Student: The target is a glutathione S-transferase protein from Pseudomonas; the sequence may be one domain of it.
Target sequence: MDQWIDWQATDLNKSWGYAFMSLVRHSVAHQDPDALAAGCRQWNRHMEILDRQLDATGAYVSGSEFSLADIPIGLSVNRWFETPLSHPDFPAVKAYYERLSERPGYRLHGRNGTP
Starting binder sequence: QLASYPGMSPKQRRRFLRLVSVAKSKGNKAMLRVLAFAFDDPYFSDDAYEYFLEALEEILEAEEEEEEEEEED

Folding the sequences together gives this model.
């Protein structure tokens, strides 16, 4: 649990910035094509790490039960799906997103159609 | 840094501060790290903040119920 909270806060959370600013906010400072491509690759590399962990647990990021780590990670997963970058096929991440959507709060507030 | 809350409504800010206070008093370092997420990501919508707070409150309430059962007099 603690290791995934820390990983989200340091590694995952730092990986999405350029792509988000370019593709969602349309920031003039974030339109370099090479930096955008690198940012998308970095974000997808971190999502692949998450996919492997979720495949190993079969449920939530730390194991069979929803925990504190799933709160920031669940919001990070929604941002990834809602940002218009290339999304590799990460089947455990997709299953996780749908599993979280069985929770009414996530359906209503967490995945509300915005990144 | 309590004065620089990212986009929370006044009601959401009060809930956030209560969660911080409880987590500190219980020494719940994991919850404090999750609460810090709100400052690392300033682009959350109002709905994202609501989910964040609701989910944390649910976990805290469940932990308090378990602690009370274990510490029955």
């Amino acid at each position: 649990m603690d290791q995934w909270i820390d990983w989200q806060a340091t590694d995952l959370n730092k990986s999405w910035g350029y792509a988000f600013m370019s593709l969602v906010r349309h920031s003039v400072a974030h339109q370099d094509p090479d930096a955008l491509a690198a940012g998308c690759r970095q974000w997808n590399r971190h999502m692949e790490i998450l996919d492997r962990q979720l495949d190993a647990t079969g449920a939530y990021v730390s194991g069979s039960e929803f925990s504190l780590a799933d709160i920031p990670i669940g919001l990070s997963v929604n941002r990834w799906f809602e940002t218009p970058l290339s999304h590799p096929d990460f089947p455990a991440v997709k299953a996780y997103y749908e599993r979280l959507s069985e929770r009414p709060g996530y359906r209503l507030h967490g995945r509300n159609g915005t990144p | 840094q309590l004065a620089s809350y990212p986009g929370m409504s006044p009601k959401q800010r009060r809930r956030f501060l209560r969660l911080v206070s409880v987590a500190k008093s219980k020494g719940n370092k994991a919850m404090l790290r999750v609460l810090a997420f709100a400052f690392d990501d300033p682009y959350f919508s109002d709905d994202a903040y609501e989910y964040f707070l609701e989910a944390l409150e649910e976990i805290l309430e469940a932990e308090e119920e378990e602690e009370e059962e274990e510490e029955e007099d």

Tutor: Everything we say here about binding comes from a structure prediction model, not from a laboratory experiment.

Student: Trial 1 tests F37→M + E54→Y on the starting binder, our first parent sequence. F37, on helix 2, rests against the target's Q8 and P72. E54, on helix 3, only comes near the target's G105 and H109. What happens?

Tutor: No real change in binding is predicted, so the parent sequence stays. M37 keeps both neighbors and adds the target's A9, while Y54 now rests on G105. Methionine is also greasy and fairly large, which probably lets it stand in for phenylalanine here.

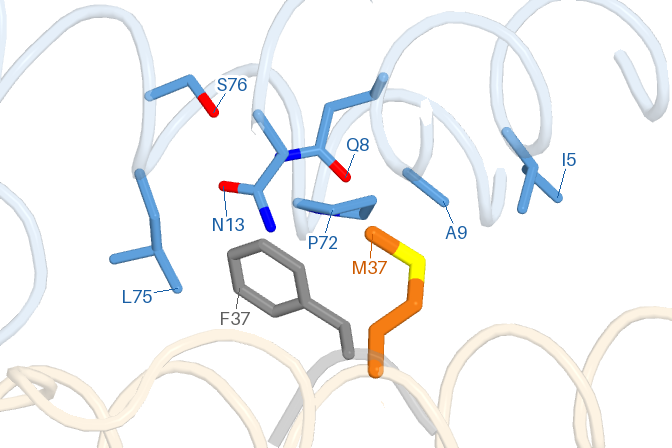
F37→M with the target's Q8, A9 and P72 among the residues drawn; the old side chain is gray, the new one orange and the target's residues blue. Here and below, any dashes link polar atoms that lie close in one sampled model; only those that persist from model to model count as bonds in the text.

Student: Trial 2 is D40→A + I59→V. D40 sits in the loop after helix 2, where its backbone hydrogen-bonds to the target's N13. I59, on helix 3, lies against the target's L68.

Tutor: Predicted binding is about level, and the parent sequence is unchanged. V59 still covers L68, as a slightly smaller greasy side chain plausibly can. A40 merely comes close to N13, so that hydrogen bond seems to count for little.

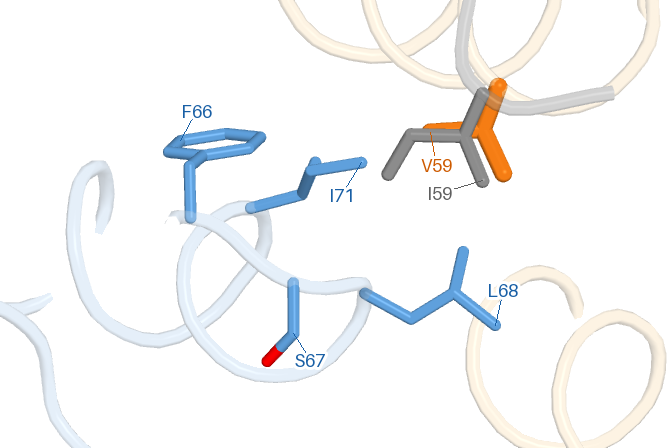
I59→V beside the target's F66, S67, L68 and I71.

Student: In trial 3 the edits are R33→N + A55→L. R33, on helix 2, forms salt bridges with the target's D2 and D6. A55, on helix 3, touches the target's I71. Does the larger leucine make up for the missing arginine?

Tutor: Not according to the model: the pair is predicted to bind worse, and it is dropped. L55 does gain G105 alongside I71, but N33 is left with only loose proximity to I5 and D6. The likely reason is the loss of a positive charge facing two acidic target residues, though the leucine could share the blame.

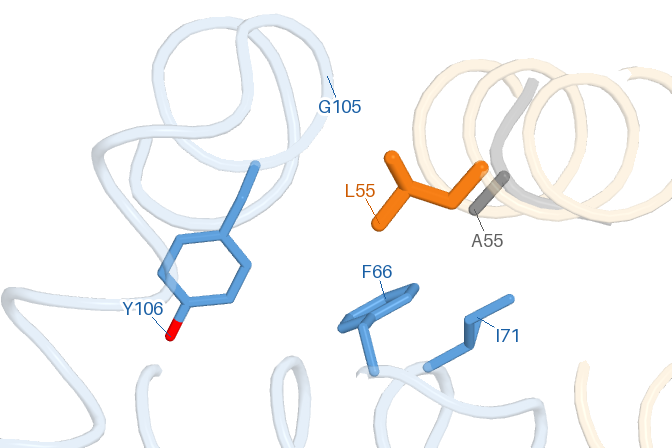
A55→L with the target's F66, I71, G105 and Y106.

Student: Trial 4 takes M31→W + Y51→H. M31, on helix 2, covers the target's L68. Y51, on helix 3, reaches the target's L75, G105, Y106, H109 and G110.

Tutor: This edit is expected to hurt binding badly, and the parent sequence stays. The model finds no placement of the binder it can trust, so there are no new contacts to read. Histidine is smaller and more polar than tyrosine, which may suit that broad contact poorly, but the tryptophan could be just as responsible.

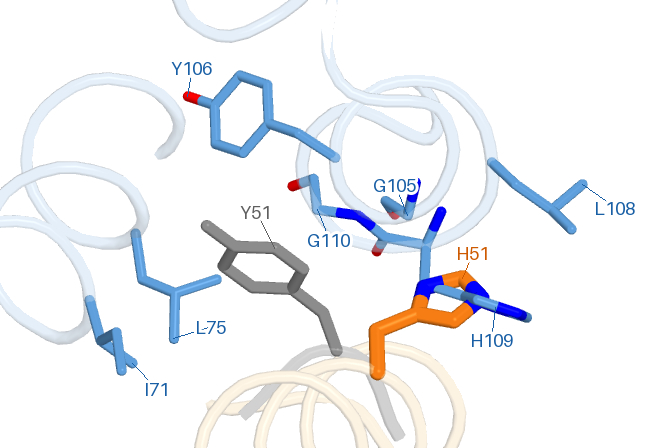
Y51→H, laid onto the earlier design's pose, near the target's L75, G105, Y106, H109 and G110.

Student: Trial 5 pairs A30→D + Y51→F. A30, on helix 2, is close to the target's M1, D2, I5 and L68 without making much of them. Y51 has the same broad contact as before. Isn't an aspartate next to the target's D2 a risk?

Tutor: It looks like one, yet the pair is predicted to boost binding, and it becomes the new parent sequence. The D30 side chain hydrogen-bonds to the backbone of D2 and also touches M1 and I5. F51 gives up G105 and gains I71. Elsewhere, R33 loses its salt bridge with D2, and S45 gains a hydrogen bond to N112. The new polar contact at position 30 may be what helps, but this trial can't separate the two edits.

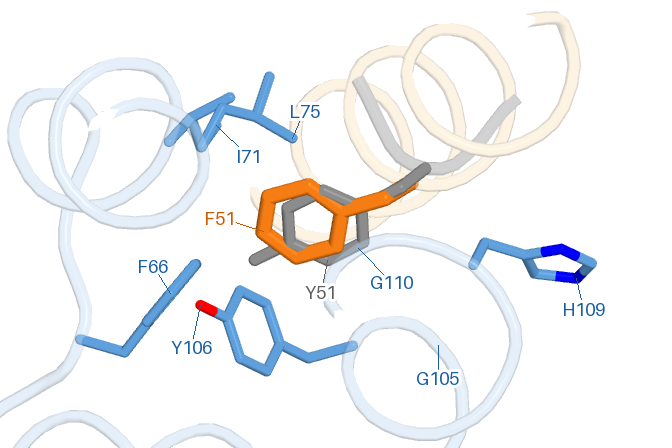
Y51→F with the target's I71, L75, Y106, H109 and G110.

Student: Trial 6 puts asparagine at both of those positions: D30→N + F51→N. So the hydrogen bond to D2's backbone and the aromatic ring on helix 3 are both at stake.

Tutor: A predicted loss, so both edits are discarded. N30 still touches D2 and I5 but no longer makes the hydrogen bond. N51 keeps L75, Y106, H109 and G110 but lets go of I71. A small polar side chain is probably a poor replacement for a large greasy ring, though the change at 30 may matter too.

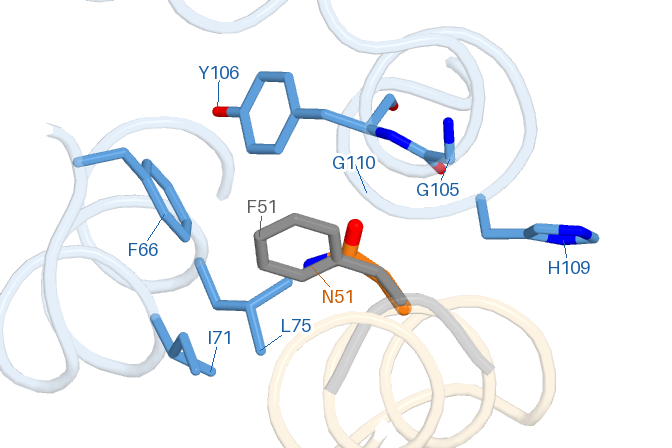
F51→N with the target's I71, L75, Y106, H109 and G110.

Student: In trial 7, E54→Y returns, now joined by L56→Q. E54 still barely meets G105 and H109, and L56, on helix 3, sits on the target's I71.

Tutor: The model expects much weaker binding, and the parent sequence holds. Y54 rests on G105, and Q56 still touches I71. Meanwhile D30 loses its hydrogen bond and is left near D2 with the same charge. Because E54→Y made little difference in trial 1, suspicion falls on L56→Q, which sets a polar group against a greasy residue. The partners and parent sequence differ, so that stays an inference.

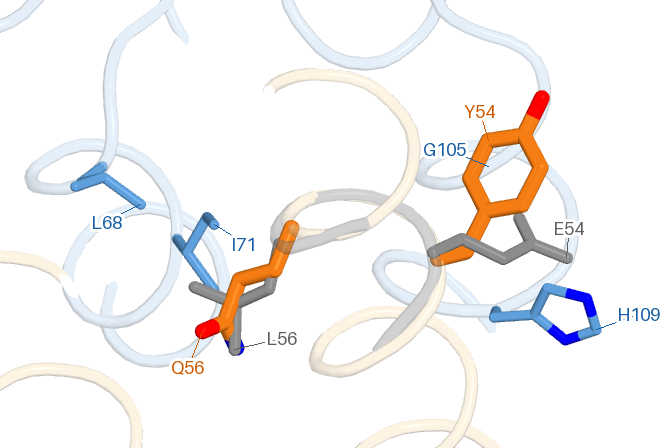
L56→Q + E54→Y with the target's I71, G105 and H109.

Student: Trial 8 is S45→T + F51→Y. S45, in the loop before helix 3, hydrogen-bonds to the target's N112. F51 goes back to the tyrosine of the starting binder.

Tutor: Predicted binding barely moves, and the parent sequence is kept. Y51 recovers G105 and loses I71, while T45 only comes near N112, T114 and P115. Phenylalanine and tyrosine share an aromatic ring, which probably explains why either one serves. It also hints that D30 contributed to the gain in trial 5.

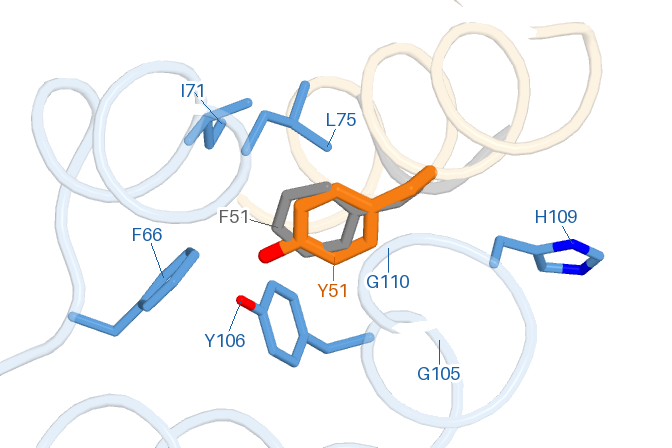
F51→Y with the target's L75, G105, Y106, H109 and G110.

Student: Trial 9 keeps position 51 greasy but removes the ring: F51→L + I59→M. F51 spans the target's I71, L75, Y106, H109 and G110, and I59 covers F66, S67 and L68.

Tutor: The pair is predicted to diminish binding severely, and the parent sequence stays. L51 holds on to L75 alone. M59 keeps its three neighbors and adds I71, so its own contacts look healthy. Leucine is probably too small to span the surface the ring covered, although the methionine can't be cleared.

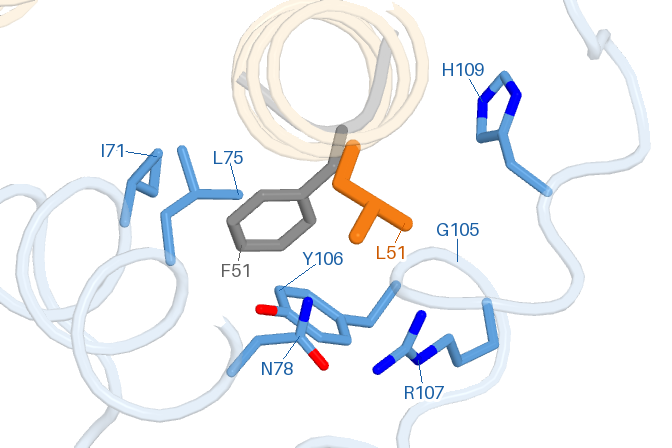
F51→L with the target's I71, L75, Y106 and H109.

Student: Trial 10 brings in two large aromatics, D30→Y + F52→W. D30 has its hydrogen bond to D2's backbone, and F52, on helix 3, touches the target's I71 and L75.

Tutor: The model predicts worse binding, so neither edit is carried forward. Y30 hydrogen-bonds to D2 and rests on it, but leaves M1 and I5. W52 keeps I71 and drops L75, which F37 and A48 pick up instead. S45 also loses its bond to N112. With contacts both won and lost, they don't show which edit costs more.

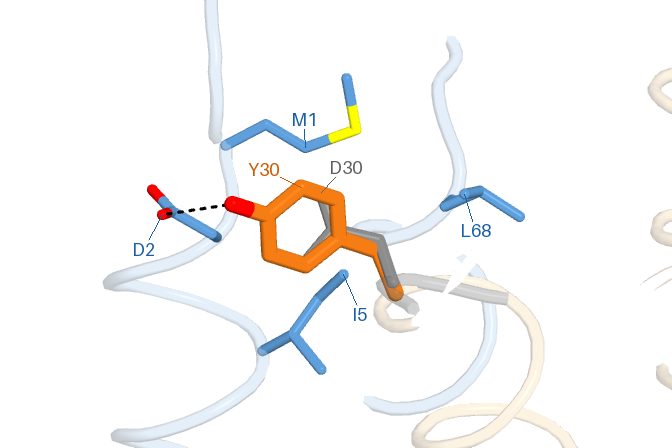
D30→Y with the target's M1, D2 and I5.

Student: Trial 11 is E58→Q + I59→V. E58, on helix 3, has a salt bridge with the target's R103. I59 is on F66, S67 and L68.

Tutor: Little change is predicted, and the parent sequence remains. Q58 replaces the salt bridge with a hydrogen bond to R103, and V59 retains only L68. Keeping a polar partner for R103 may be enough here. Valine at 59 has now been tolerated twice.

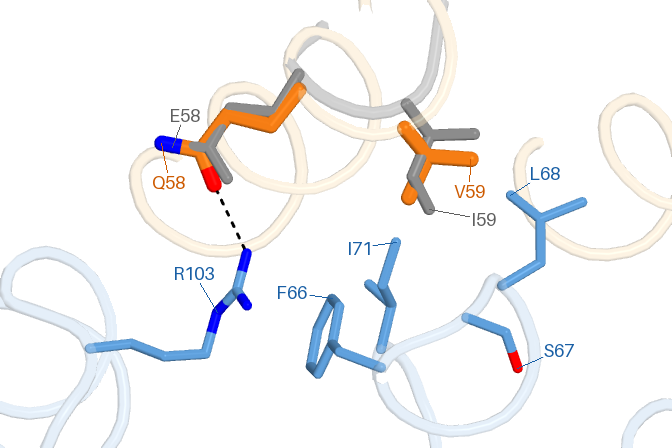
I59→V + E58→Q with the target's F66, S67, L68 and R103.

Student: Trial 12 stays with small greasy changes, A55→V + I59→L. A55 touches F66 and I71; I59 has the same three neighbors.

Tutor: This one is expected to hurt binding a great deal, and it is rejected. V55 keeps both of its contacts, and L59 keeps only L68. But V59 also kept only L68 and did no harm, so the contacts don't account for a drop this large.

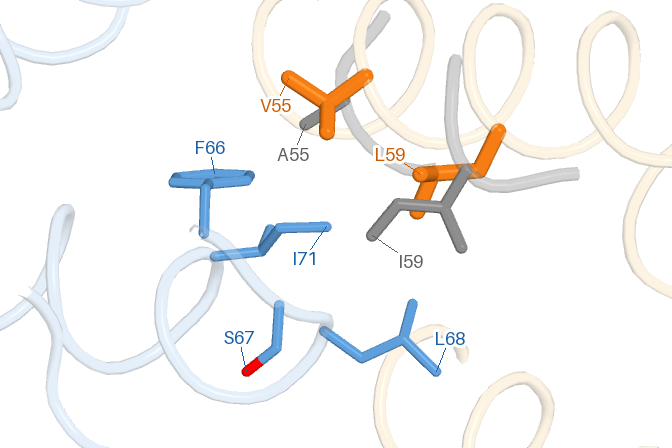
I59→L + A55→V with the target's F66, S67, L68 and I71.

Student: Trial 13 tries F44→E + F52→I. F44, in the loop before helix 3, lies against the target's L75 and R79. F52 sits on I71 and L75.

Tutor: Binding is predicted to stay about where it was, and so does the parent sequence. E44 trades its greasy contact for a salt bridge with R79, and I52 keeps both neighbors. The opposite charges of E44 and R79 plausibly offset what the ring supplied.

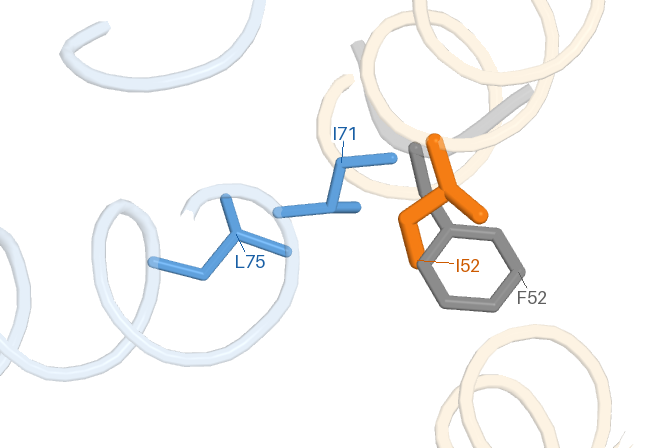
F52→I with the target's I71 and L75.

Student: Trial 14 is D47→E + F52→A. D47, at the start of helix 3, hydrogen-bonds to the target's H109 and N112. The alanine strips position 52 almost bare.

Tutor: Even so, the pair is predicted to bind better, and it becomes the parent sequence. E47 keeps the bond to H109 and still touches N112, while A52 hardly reaches I71 or L75. Around them, K29 gains M1, A38 gains P72 and A48 gains L75; R33 loses I5, V34 loses I71 and F37 loses Q8. The contacts don't say which edit helps, but a large side chain at 52 appears unnecessary.

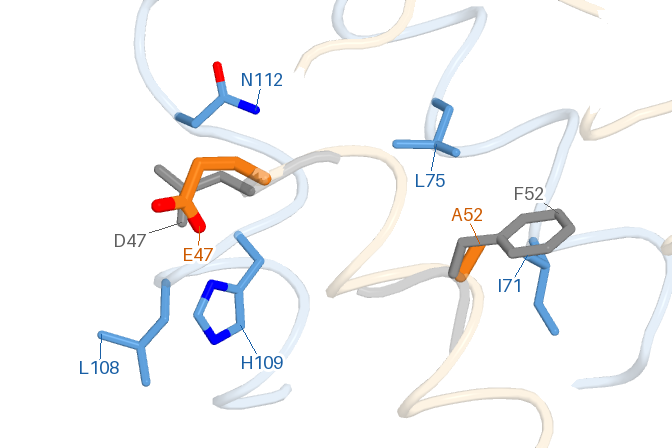
D47→E + F52→A with the target's I71, L75, H109 and N112.

Student: Trial 15 puts E50→Q + F51→K on that new parent sequence. E50, on helix 3, rests on H109. F51 now reaches F66, I71, L75, G105, Y106, H109 and G110.

Tutor: A large predicted loss, and the parent sequence stands. The model no longer commits to any binding arrangement, so new contacts can't be described. A charged lysine among so many greasy neighbors is the likelier problem, though E50→Q isn't tested alone.

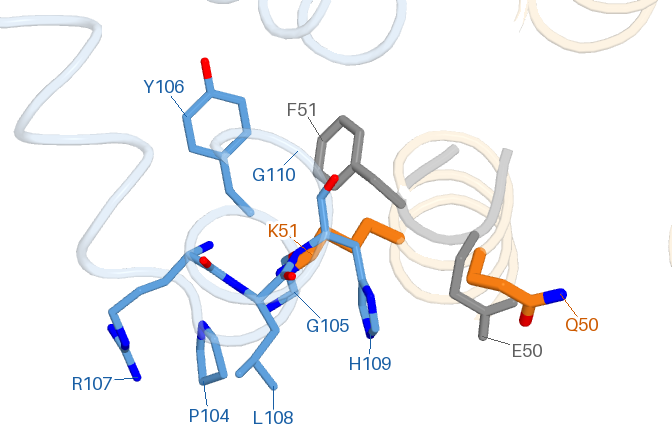
F51→K + E50→Q, laid onto the earlier design's pose, with the target's G105, Y106, H109 and G110.

Student: Trial 16 undoes the aspartate with D30→A, joined by A55→S. D30 has its bond to D2's backbone, and A55 touches F66 and I71.

Tutor: The edit is predicted to bind worse and isn't kept. A30 only skirts the target, and both K29 and R33 lose M1. S55 keeps its two contacts. Losing the D30 hydrogen bond is a reasonable explanation and agrees with trial 5, but the serine may add to the harm.

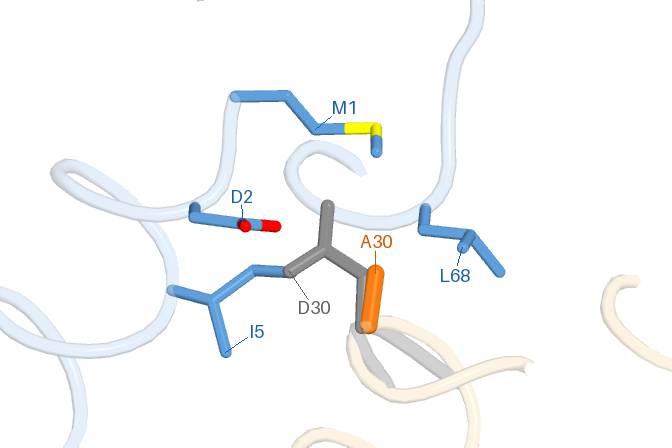
D30→A with the target's M1, D2, I5 and L68.

Student: Trial 17 is K29→I + D41→E. K29, on helix 2, touches M1. D41, in the loop after that helix, has a salt bridge with R79, and glutamate would keep its charge.

Tutor: It still fares far worse in the predictions, and the parent sequence is retained. Again the model gives no dependable position for the binder. Neither swap looks drastic on paper, and the earlier contacts don't explain so large a fall.

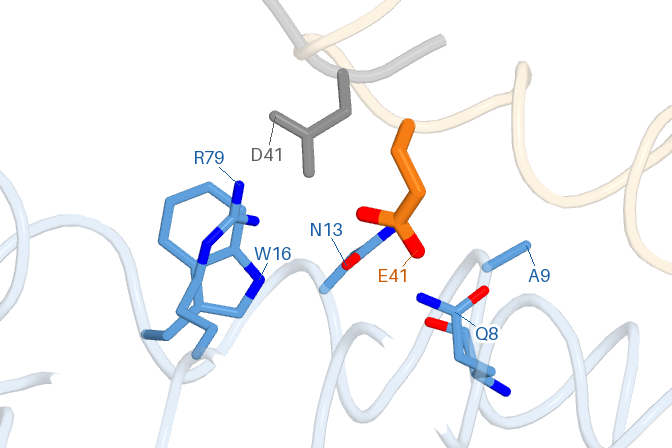
D41→E, laid onto the earlier design's pose, with the target's W16 and R79 among the residues drawn.

Student: Trial 18 returns to two familiar positions with F51→I + I59→Y. F51 has its seven target neighbors, and I59 has F66, S67 and L68.

Tutor: Binding is predicted to suffer heavily, so the parent sequence is unchanged. I51 keeps L75, Y106 and H109 only, and Y59 keeps just L68. E47 regains N112, but D30 loses its hydrogen bond and M31 loses L68. As with leucine, a ringless side chain at 51 probably covers too little, with Y59 a possible second cause.

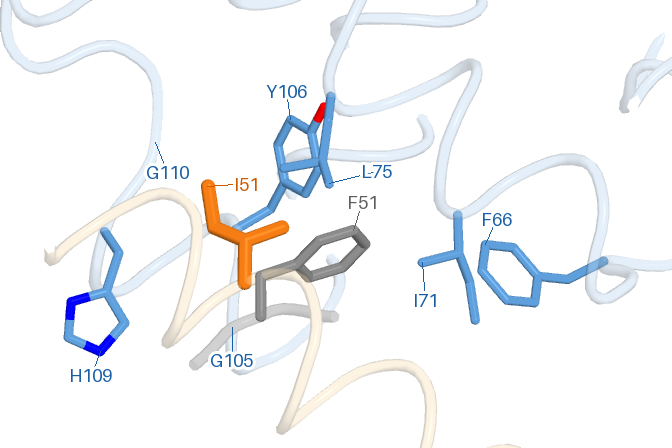
F51→I with the target's F66, I71, L75, G105, Y106, H109 and G110.

Student: Which design comes out on top?

Tutor: The one from trial 14, carrying A30→D, Y51→F, D47→E and F52→A. It is predicted to bind far better than the starting binder, though whether it binds at all is unknown.
Final binder sequence: QLASYPGMSPKQRRRFLRLVSVAKSKGNKDMLRVLAFAFDDPYFSDEAYEFALEALEEILEAEEEEEEEEEED

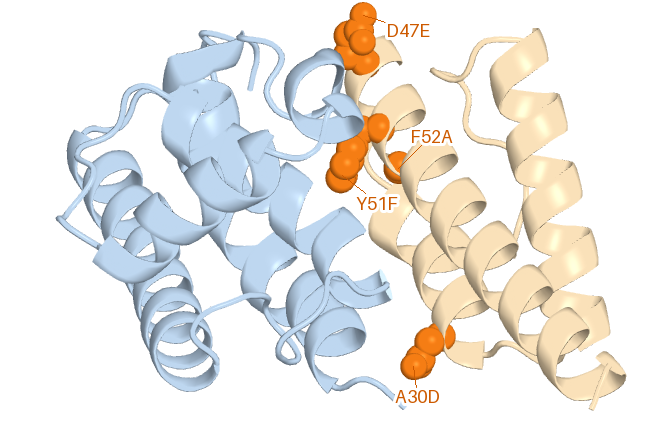
The whole final complex, with the target in pale blue, the binder in pale orange and the side chains that differ from the start as orange spheres.

Student: So what does this target want from a binder?

Tutor: Above all, the predictions favor an aromatic ring at position 51, set among the target's I71, L75, Y106 and H109. Phenylalanine and tyrosine score alike, while histidine, asparagine, leucine, lysine and isoleucine all appear in losing pairs.

At position 30, they favor aspartate, whose side chain can bond to D2's backbone. Alanine, asparagine and tyrosine all sit in weaker designs, always beside a second edit. Nearby, R33 offers a positive charge to the target's acidic D2 and D6, and the one trial that removes it loses.

Student: And the rest of helix 3?

Tutor: Position 59 favors isoleucine or valine against L68; methionine, leucine and tyrosine each belong to a pair that falls sharply. L56 is best left greasy against I71, and A55 left alone, since leucine, valine and serine there all come with losses. Those cautions are tentative, because no trial isolates them. Position 52 can be small, and glutamate at 47 keeps its bond to H109.

Student: Where is there room to vary?

Tutor: Positions 37, 40, 44, 45 and 58 each accept the one change tried, with little predicted effect. Avoid polar or charged replacements at 51, and treat K29, M31, D41 and E50 with care: each was changed only once, within a pair that fell badly. Y43 touches the target's W16, F20, M21 and R25 but was never varied, so its importance remains open.